# Changing a nanobody at the helical face of a DinB-like protein

The starting design is a 113-residue nanobody (VHH) set against helices of a DinB-like domain-containing protein from Flavobacteriales. Every structure and binding effect here is computed, and none of these binders has been made or tested.

Target sequence: MITKPTELNTSKYFAGYVNLAKGGALIESLEDACEEALVVYQKVSEEQAEFAYADGKWTVKQLVQHVIDTERVFGYRALSIARGDQQNLCGFEEDAFASNDHASLRSWEDIIREYVIVRESTIALFDSFAEAVLDNAGTANGVGFTPRVLGWVLSGHDTHHLNVLKERYLINF

Starting nanobody: DVQLQASGGGSVQAGGSLRLSCVASQNISEFFFMGWYRQVPGSQRERVALISSVSTRYAGSVEGRFTISRDNAKNSIYLQMNNLKPEDSAVYYCRALLFRFYWGQGTQVTVSS

Co-folded model of the target and the binder:
């Protein structure tokens, strides 16, 4: 059972995602966030998936691809830190990734499929961690993390973007 | 396309047991989630139990009394319901998640006091 960190040795920005994440056990939290997201994603049509609520904002496809990309990057950080890597791991440019994801060339169904596959991989990764490595200290893009913190950030980040989708995107349909 | 067939409902007295079954048309090891939901007339469906490759979870009202399990060889999940109470009376549905949700037909459970 992977509980929330008692000490948030990370930036205030990422601590916000930890606090937003629901539940008391990480695997449960990731599963519930996925289920909640899929209830909403299944209501979005292919046409709605191309929608952006304002100029310069991501489409629904780009927003969900950002969730997927972040999960892959943070999964790599969790893996590396759990394995004892002490390097300052690279950051990534979210807007550049979204601009180059070519999400408009993919069906909405394909993007949802990728979301589920990546989440299942993340859950398998965190389930594999021994208790001893969950609080390994590491650094990514100059910010402190542990595998425990990264897992809870992922759950909270998913919930955050699901809220953005519901509050900003779906009210315009 | 995935088809789910739920069965095993019926009438029992309080304190009794029932076992629900849900048979899938394809290999259930491929599903991310499978679970049992129940619905009382006039209410929304509620999650009773969930099973994945890594976890099982229960609604608080049934924890310790109900057990979800899977049998990959029979493409089935089960819900063993022990110490049944009148408030457990509902239509029970199985659900599977691959990349979208699939629902079985409901099976009625009635618990008399």
């Amino acid at each position: 059972m992977i509980t929330k960190p008692t000490e948030l040795n990370t930036s205030k920005y990422f601590a916000g995602y930890v606090n937003l994440a629901k539940g008391g056990a990480l695997i449960e939290s990731l599963e519930d966030a996925c289920e909640e997201a899929l209830v909403v994603y299944q209501k979005v049509s292919e046409e709605q998936a191309e929608f952006a609520y304002a100029d310069g904002k991501w489409t629904v496809k780009q927003l969900v691809q950002h969730v997927i990309d972040t999960e892959r990057v943070f999964g790599y950080r969790a893996l590396s830190i759990a394995r004892g890597d002490q390097q300052n791991l690279c950051g990534f440019e979210e807007d550049a990734f979204a601009s180059n994801d070519h999400a408009s060339l993919r069906s909405w169904e394909d993007i949802i499929r990728e979301y589920v596959i990546v989440r299942e991989s993340t859950i398998a990764l965190f389930d594999s961690f021994a208790e001893a490595v969950l609080d390994n200290a590491g650094t990514a893009n100059g910010v402190g993390f542990t595998p425990r913190v990264l897992g809870w950030v992922l759950s909270g980040h998913d919930t955050h973007h699901l809220n953005v989708l519901k509050e900003r995107y779906l009210i315009n349909f | 396309d995935v088809q789910l067939q739920a069965s095993g409902g019926g009438s029992v007295q309080a304190g009794g047991s029932l076992r629900l079954s849900c048979v899938a048309s394809q290999n259930i090891s491929e599903f991310f989630f499978m679970g049992w939901y129940r619905q009382v007339p006039g209410s929304q469906r509620e999650r009773v139990a969930l099973i994945s490759s890594v976890s099982t979870r229960y609604a608080g009202s049934v924890e310790g009394r109900f057990t979800i399990s899977r049998d990959n060889a029979k493409n089935s999940i089960y819900l063993q319901m022990n110490n049944l109470k009148p408030e457990d009376s509902a239509v029970y549905y199985c659900r599977a998640l691959l990349f979208r949700f699939y629902w079985g037909q409901g099976t009625q459970v009635t618990v008399s006091s």

Numbering runs sequentially along each chain, without an antibody scheme. The binder's CDR1 rests Phe32 against target Cys34, Val116, Arg119, Glu120 and Ile123. CDR2 and framework residues Tyr37 and Arg47 face an acidic stretch of the target: Glu28, Glu31, Asp32 and Glu35. From CDR3, Arg95 pairs with target Glu35, while Phe101 lies across target Glu35, Leu38, Val39 and Gln42.

All changes are in the binder. Each mutant is built from and compared with the best design so far, called the reference.

## 1. Position 57

In CDR2, Arg57 lies against target Glu28 and forms a salt bridge with target Asp32. What does p.Arg57Asn do?

Predicted binding is far weaker, and the starting design remains the reference. The mutant has no reliable modelled pose. Short, neutral asparagine cannot form a salt bridge, and with nothing added to compensate, this interface probably loses an anchor.

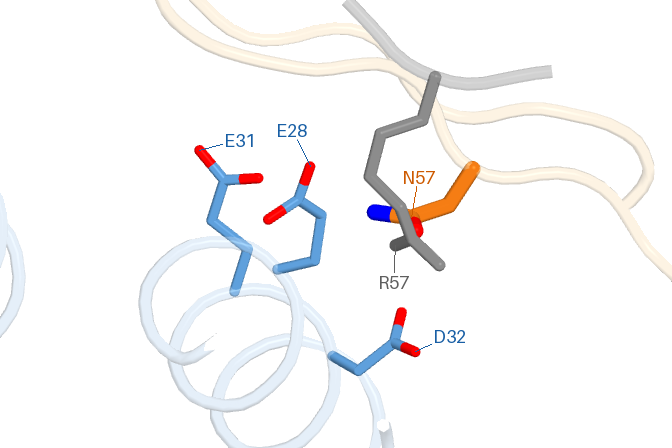
Close-up of p.Arg57Asn near target Glu28, Glu31 and Asp32, with the old side chain gray, the new one orange and target residues blue. The close-ups each come from a single predicted structure, whose polar contacts are dashed; the description keeps to bonds found in a majority of the models.

## 2. Positions 55 and 57

Ser55 in CDR2 hydrogen-bonds to target Glu31, while Arg57 meets target Glu28 and Asp32. How does p.Ser55Thr + p.Arg57Asn fare?

The pair is predicted to impair binding severely and is dropped. Again the binder cannot be placed with confidence. Asn57 alone does the same, so this says little about Thr55.

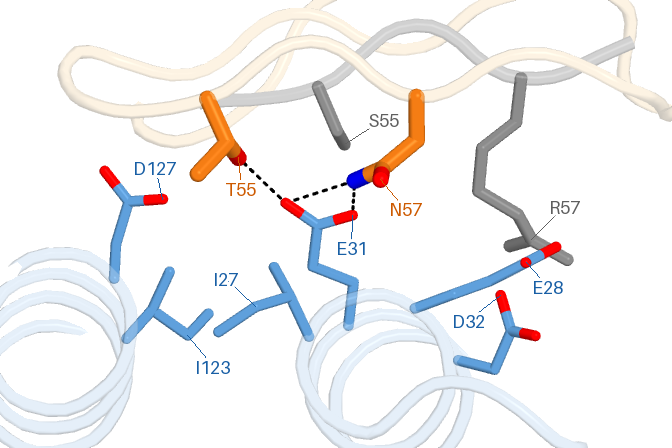
Close-up of p.Ser55Thr + p.Arg57Asn with target Ile27, Glu28, Glu31 and Asp32.

## 3. Positions 33 and 55

Phe33 in CDR1 leans on target Glu31, the hydrogen-bond partner of Ser55. What follows from p.Phe33Arg + p.Ser55Thr?

Predicted binding is much stronger, and this mutant becomes the reference. Arg33 forms salt bridges with target Glu31, Glu35 and Glu120. Thr55 keeps the hydrogen bond and also nestles against Glu31, although Phe32 loses touch with target Cys34, Arg119 and Ile123. A positive side chain plausibly suits these acids better than a phenyl ring, but the two changes share the credit.

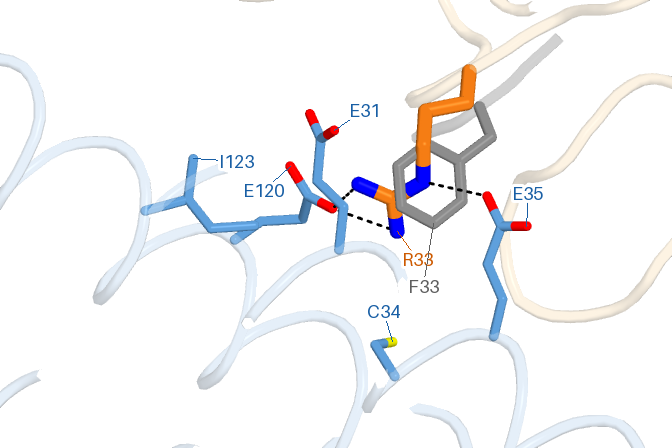
Close-up of p.Phe33Arg with target Glu31, Glu35 and Glu120.

## 4. Positions 33 and 55

Arg33 now bridges to target Glu31, Glu35 and Glu120, and Thr55 hydrogen-bonds to Glu31. What is the effect of p.Arg33Pro + p.Thr55Ser?

The predicted effect is strongly negative, so neither change is kept. Pro33 merely rests against target Glu120, and Ser55 only grazes target Ile27 and Glu31. Losing both the salt bridges and the hydrogen bond is the likely cause, and proline may also constrain the loop.

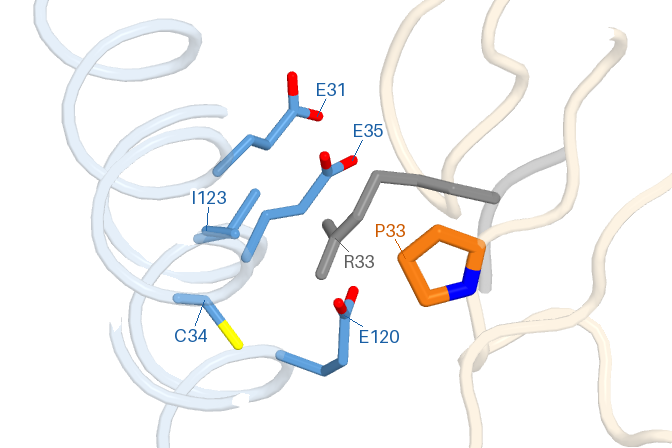
Close-up of p.Arg33Pro with target Glu31, Glu35 and Glu120.

## 5. Position 32

In the reference, Phe32 of CDR1 sits against target Val116 and Glu120. How does p.Phe32Leu compare?

Predicted binding is weaker, and Phe32 stays. Leu32 still meets target Glu120 but no longer reaches Val116. Both side chains are hydrophobic, which suggests that the ring's size and flat shape matter.

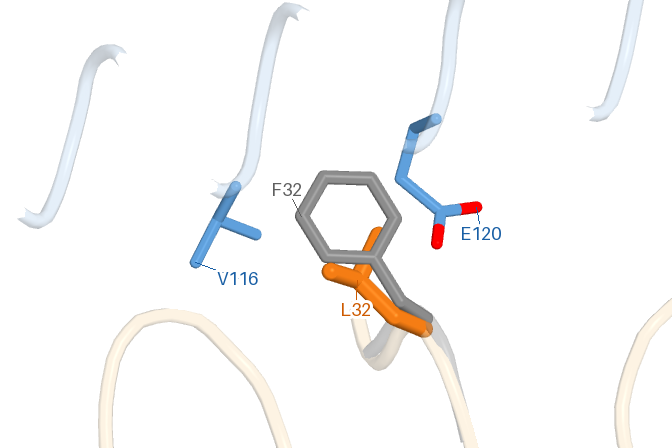
Close-up of p.Phe32Leu with target Val116 and Glu120.

## 6. Positions 50 and 57

In CDR2, Leu50 just brushes target Glu35, while Arg57 lies along target Glu28 and pairs with target Glu31 and Asp32. What comes of p.Leu50Lys + p.Arg57Tyr?

Predicted binding is about the same, and the reference stands. Lys50 gains a salt bridge to target Glu35, while Tyr57 only skims Glu28. Phe32 widens its contact, but Arg33 loses its bridge to target Glu120 and Arg47 its bridge to target Asp32. Gains and losses may cancel, so Arg57 seems replaceable in this setting, with Arg33 present and a positive charge added nearby.

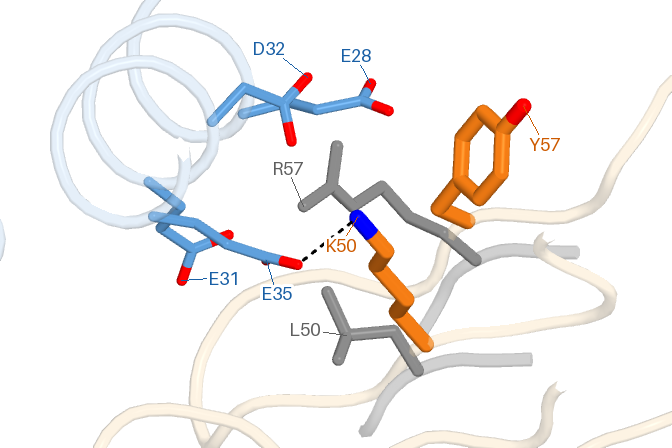
Close-up of p.Leu50Lys + p.Arg57Tyr with target Glu28, Glu31, Asp32 and Glu35.

## 7. Positions 52 and 99

Ser52 in CDR2 hydrogen-bonds to target Glu31, and Phe99 in CDR3 covers target Arg113, Val116 and Ile117. Where does p.Ser52Thr + p.Phe99Pro lead?

It is predicted to impair binding and is set aside. Thr52 loses the hydrogen bond. Pro99 touches target Glu109 and makes a backbone hydrogen bond to target Gln42, but leaves the patch that the ring covered. Either loss could be responsible.

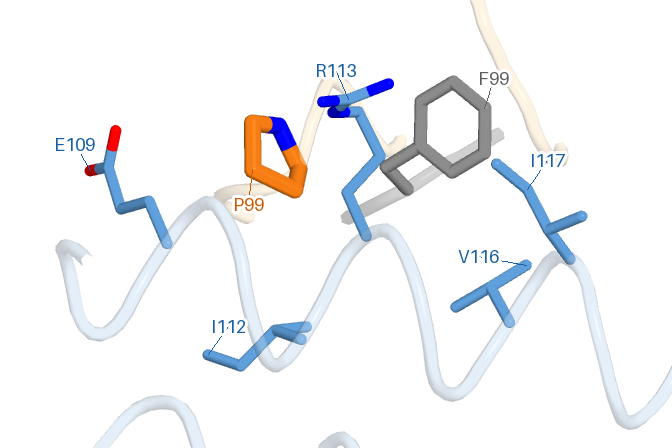
Close-up of p.Phe99Pro with target Glu109, Arg113, Val116 and Ile117.

## 8. Position 33

Arg33 sits among target Glu31, Glu35 and Glu120, with salt bridges to each. What happens with p.Arg33Lys?

Predicted binding is far weaker, so arginine is retained. Lys33 pairs with target Glu31 and Glu120 but not Glu35. The pose shifts, and Ser52 and Thr55 lose their hydrogen bonds to Glu31. Charge alone seems insufficient: arginine's broad guanidinium group can probably span these acids better than lysine's compact amine.

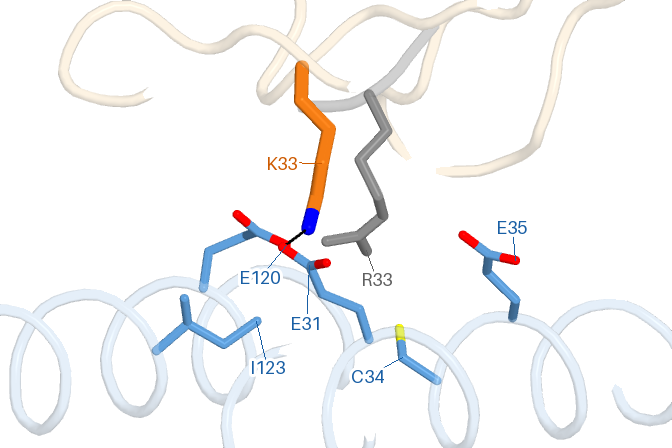
Close-up of p.Arg33Lys with target Glu31, Glu35 and Glu120.

## 9. Position 98

Leu98 in CDR3 makes only glancing contact with target Val116. What does p.Leu98Arg bring?

This change is predicted to improve binding, and the mutant becomes the reference. Arg98 forms a salt bridge with target Glu120, which Arg33 gives up, and Phe32 settles against target Glu31, Cys34 and Arg119. Although Arg47 and Arg57 also lose bridges, turning a little-used leucine into a partner for Glu120 appears to outweigh that.

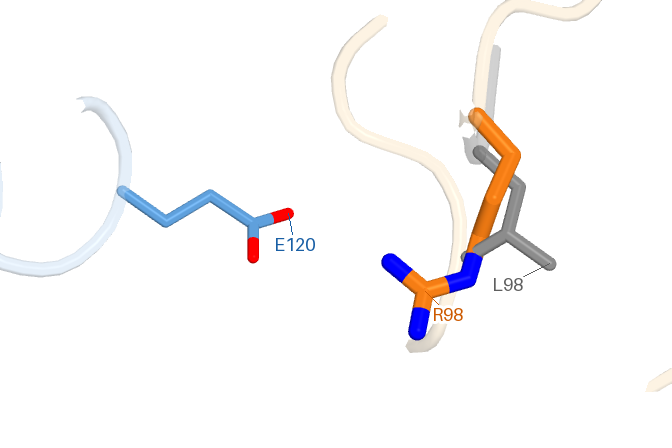
Close-up of p.Leu98Arg with target Glu120.

## 10. Positions 97 and 101

In CDR3, Leu97 touches target Glu35 and Leu38, and Phe101 spans target Glu35, Leu38, Val39 and Gln42. How does p.Leu97Ile + p.Phe101Ile turn out?

The predicted effect is roughly neutral, and the pair is not carried forward. Ile97 keeps target Glu35, while Ile101 touches target Val39 and hydrogen-bonds to Gln42 through its backbone. Arg47 also regains its bridge to target Asp32. These gains may offset the lost contact with target Leu38.

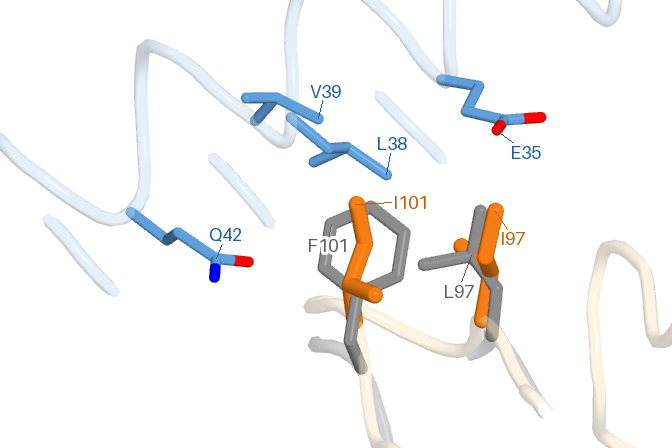
Close-up of p.Leu97Ile + p.Phe101Ile with target Glu35, Leu38, Val39 and Gln42.

## 11. Positions 55 and 101

Thr55 fits against target Ile27, Glu28 and Glu31, hydrogen-bonding to the last, and Phe101 covers the target helix from Glu35 to Gln42. What about p.Thr55Val + p.Phe101Pro?

Predicted binding is much weaker, with no dependable pose, and the reference holds. Valine resembles threonine in shape but lacks its hydroxyl, while proline removes both the aromatic ring and a backbone hydrogen-bond donor. Either or both could explain the result.

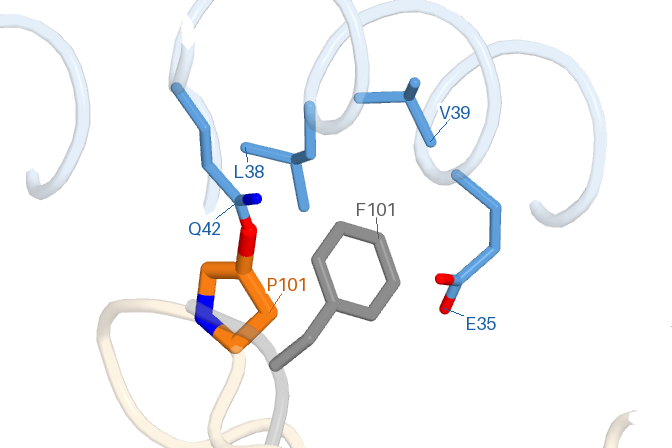
Close-up of p.Phe101Pro with target Glu35, Leu38, Val39 and Gln42.

## 12. Positions 53 and 97

Ser53 in CDR2 has no lasting contact with the target, whereas Leu97 rests on target Glu35 and Leu38. What results from p.Ser53Arg + p.Leu97Val?

The predicted effect is positive, and both changes enter the reference. Arg53 finds no consistent partner, and Val97 only brushes the target. Arg33 moves snugly against target Glu35, while Arg47 loses its bridge there. These contacts do not clearly explain the gain, though extra positive charge near an acidic surface might contribute.

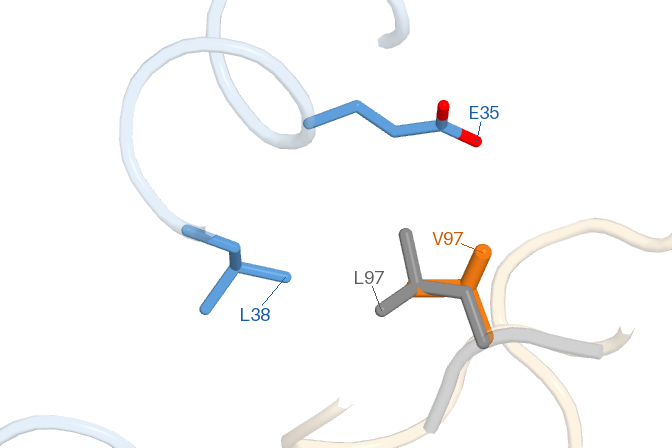
Close-up of p.Leu97Val with target Glu35 and Leu38.

## 13. Positions 32 and 56

Phe32 now nestles among target Glu31, Cys34, Val116, Arg119, Glu120 and Ile123, and Thr56 in CDR2 grazes target Glu28. What does p.Phe32His + p.Thr56Ala do?

A large negative effect on binding is predicted, and the mutant is discarded. Its pose is too uncertain to read contacts from. Smaller, more polar histidine is the likelier culprit, given the leucine result at this position, but Ala56 is not tested separately.

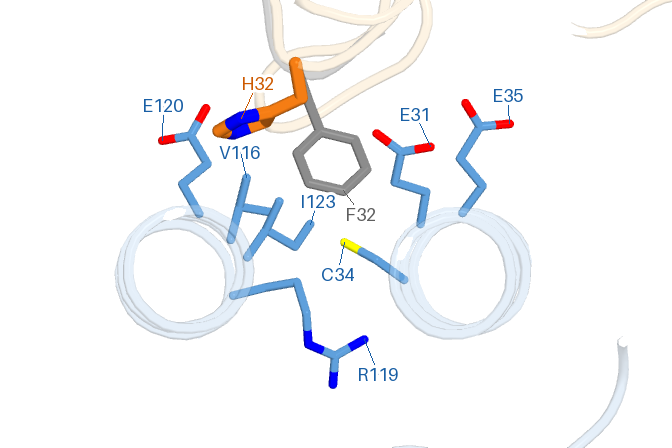
Close-up of p.Phe32His, laid onto the earlier design's pose, with target Cys34, Val116, Arg119, Glu120 and Ile123.

## 14. Positions 33 and 100

Arg33 now forms salt bridges with target Glu31, Asp32 and Glu35, while Arg100 in CDR3 has no stable partner. How does p.Arg33Lys + p.Arg100Tyr compare?

Predicted binding is weaker, leaving the reference in place. Lys33 pairs with target Asp32 and Glu35 but loses the bridge to Glu31. Tyr100 lies against target Gln42 and Glu109, hydrogen-bonding to the latter. Lysine probably falls short of arginine again, and the tyrosine's own effect is unresolved.

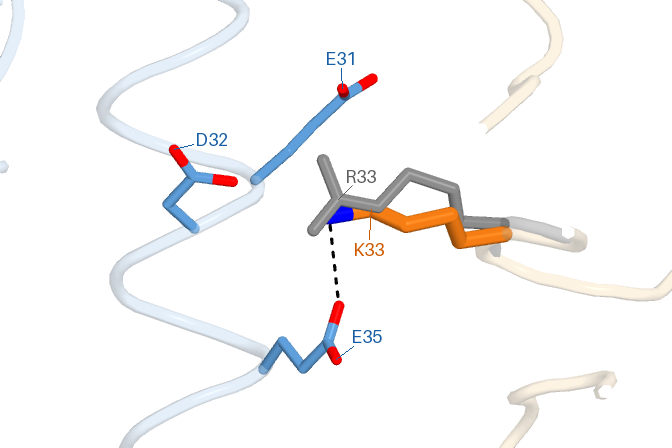
Close-up of p.Arg33Lys with target Glu31, Asp32 and Glu35.

## 15. Positions 32 and 101

Phe32 sits between the target helices bearing Cys34 and Val116, and Phe101 covers target Glu35, Leu38, Val39 and Gln42. What is the effect of p.Phe32Thr + p.Phe101His?

Together they are predicted to impair binding greatly, and neither is kept. No trustworthy pose emerges. Placing smaller, more polar residues at both sites probably removes too much hydrophobic contact, though the blame cannot be divided.

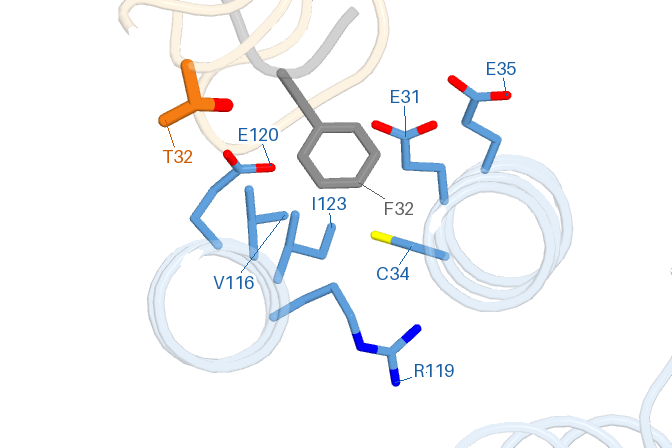
Close-up of p.Phe32Thr with target Cys34, Val116, Arg119, Glu120 and Ile123.

## What the predictions favor

The best design is mutant 12, which carries p.Phe33Arg + p.Ser53Arg + p.Ser55Thr + p.Leu97Val + p.Leu98Arg. Its predicted binding is far stronger than the starting design's, and its interface is modelled with confidence.

Final nanobody: DVQLQASGGGSVQAGGSLRLSCVASQNISEFFRMGWYRQVPGSQRERVALISRVTTRYAGSVEGRFTISRDNAKNSIYLQMNNLKPEDSAVYYCRAVRFRFYWGQGTQVTVSS

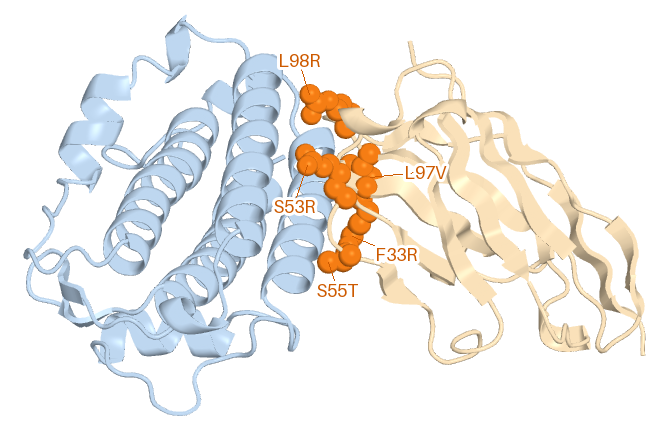
The whole final complex, with the target pale blue, the binder pale orange and side chains that differ from the start as orange spheres.

The predictions favor positive charge against the target's acids. Binder Arg33 meets target Glu31, Asp32 and Glu35, Arg57 meets Glu28 and Asp32, Arg95 meets Glu35, and Arg98 meets Glu120. Small hydroxyl side chains on the binder, Ser52 and Thr55, supply hydrogen bonds to target Glu31.

They also favor hydrophobic bulk beside those charges: binder Phe32 between the target helices, Phe99 over target Arg113, Val116 and Ile117, and Phe101 over target Leu38 and Val39. Isoleucine appears tolerable at 101, at least alongside Ile97.

The clearest things to avoid in the binder are lysine at 33, leucine at 32 and an uncompensated asparagine at 57. Proline at 33, 99 or 101, polar residues at 32 or 101, and loss of the hydroxyl at 55 also look unfavorable, though that evidence comes only from paired changes.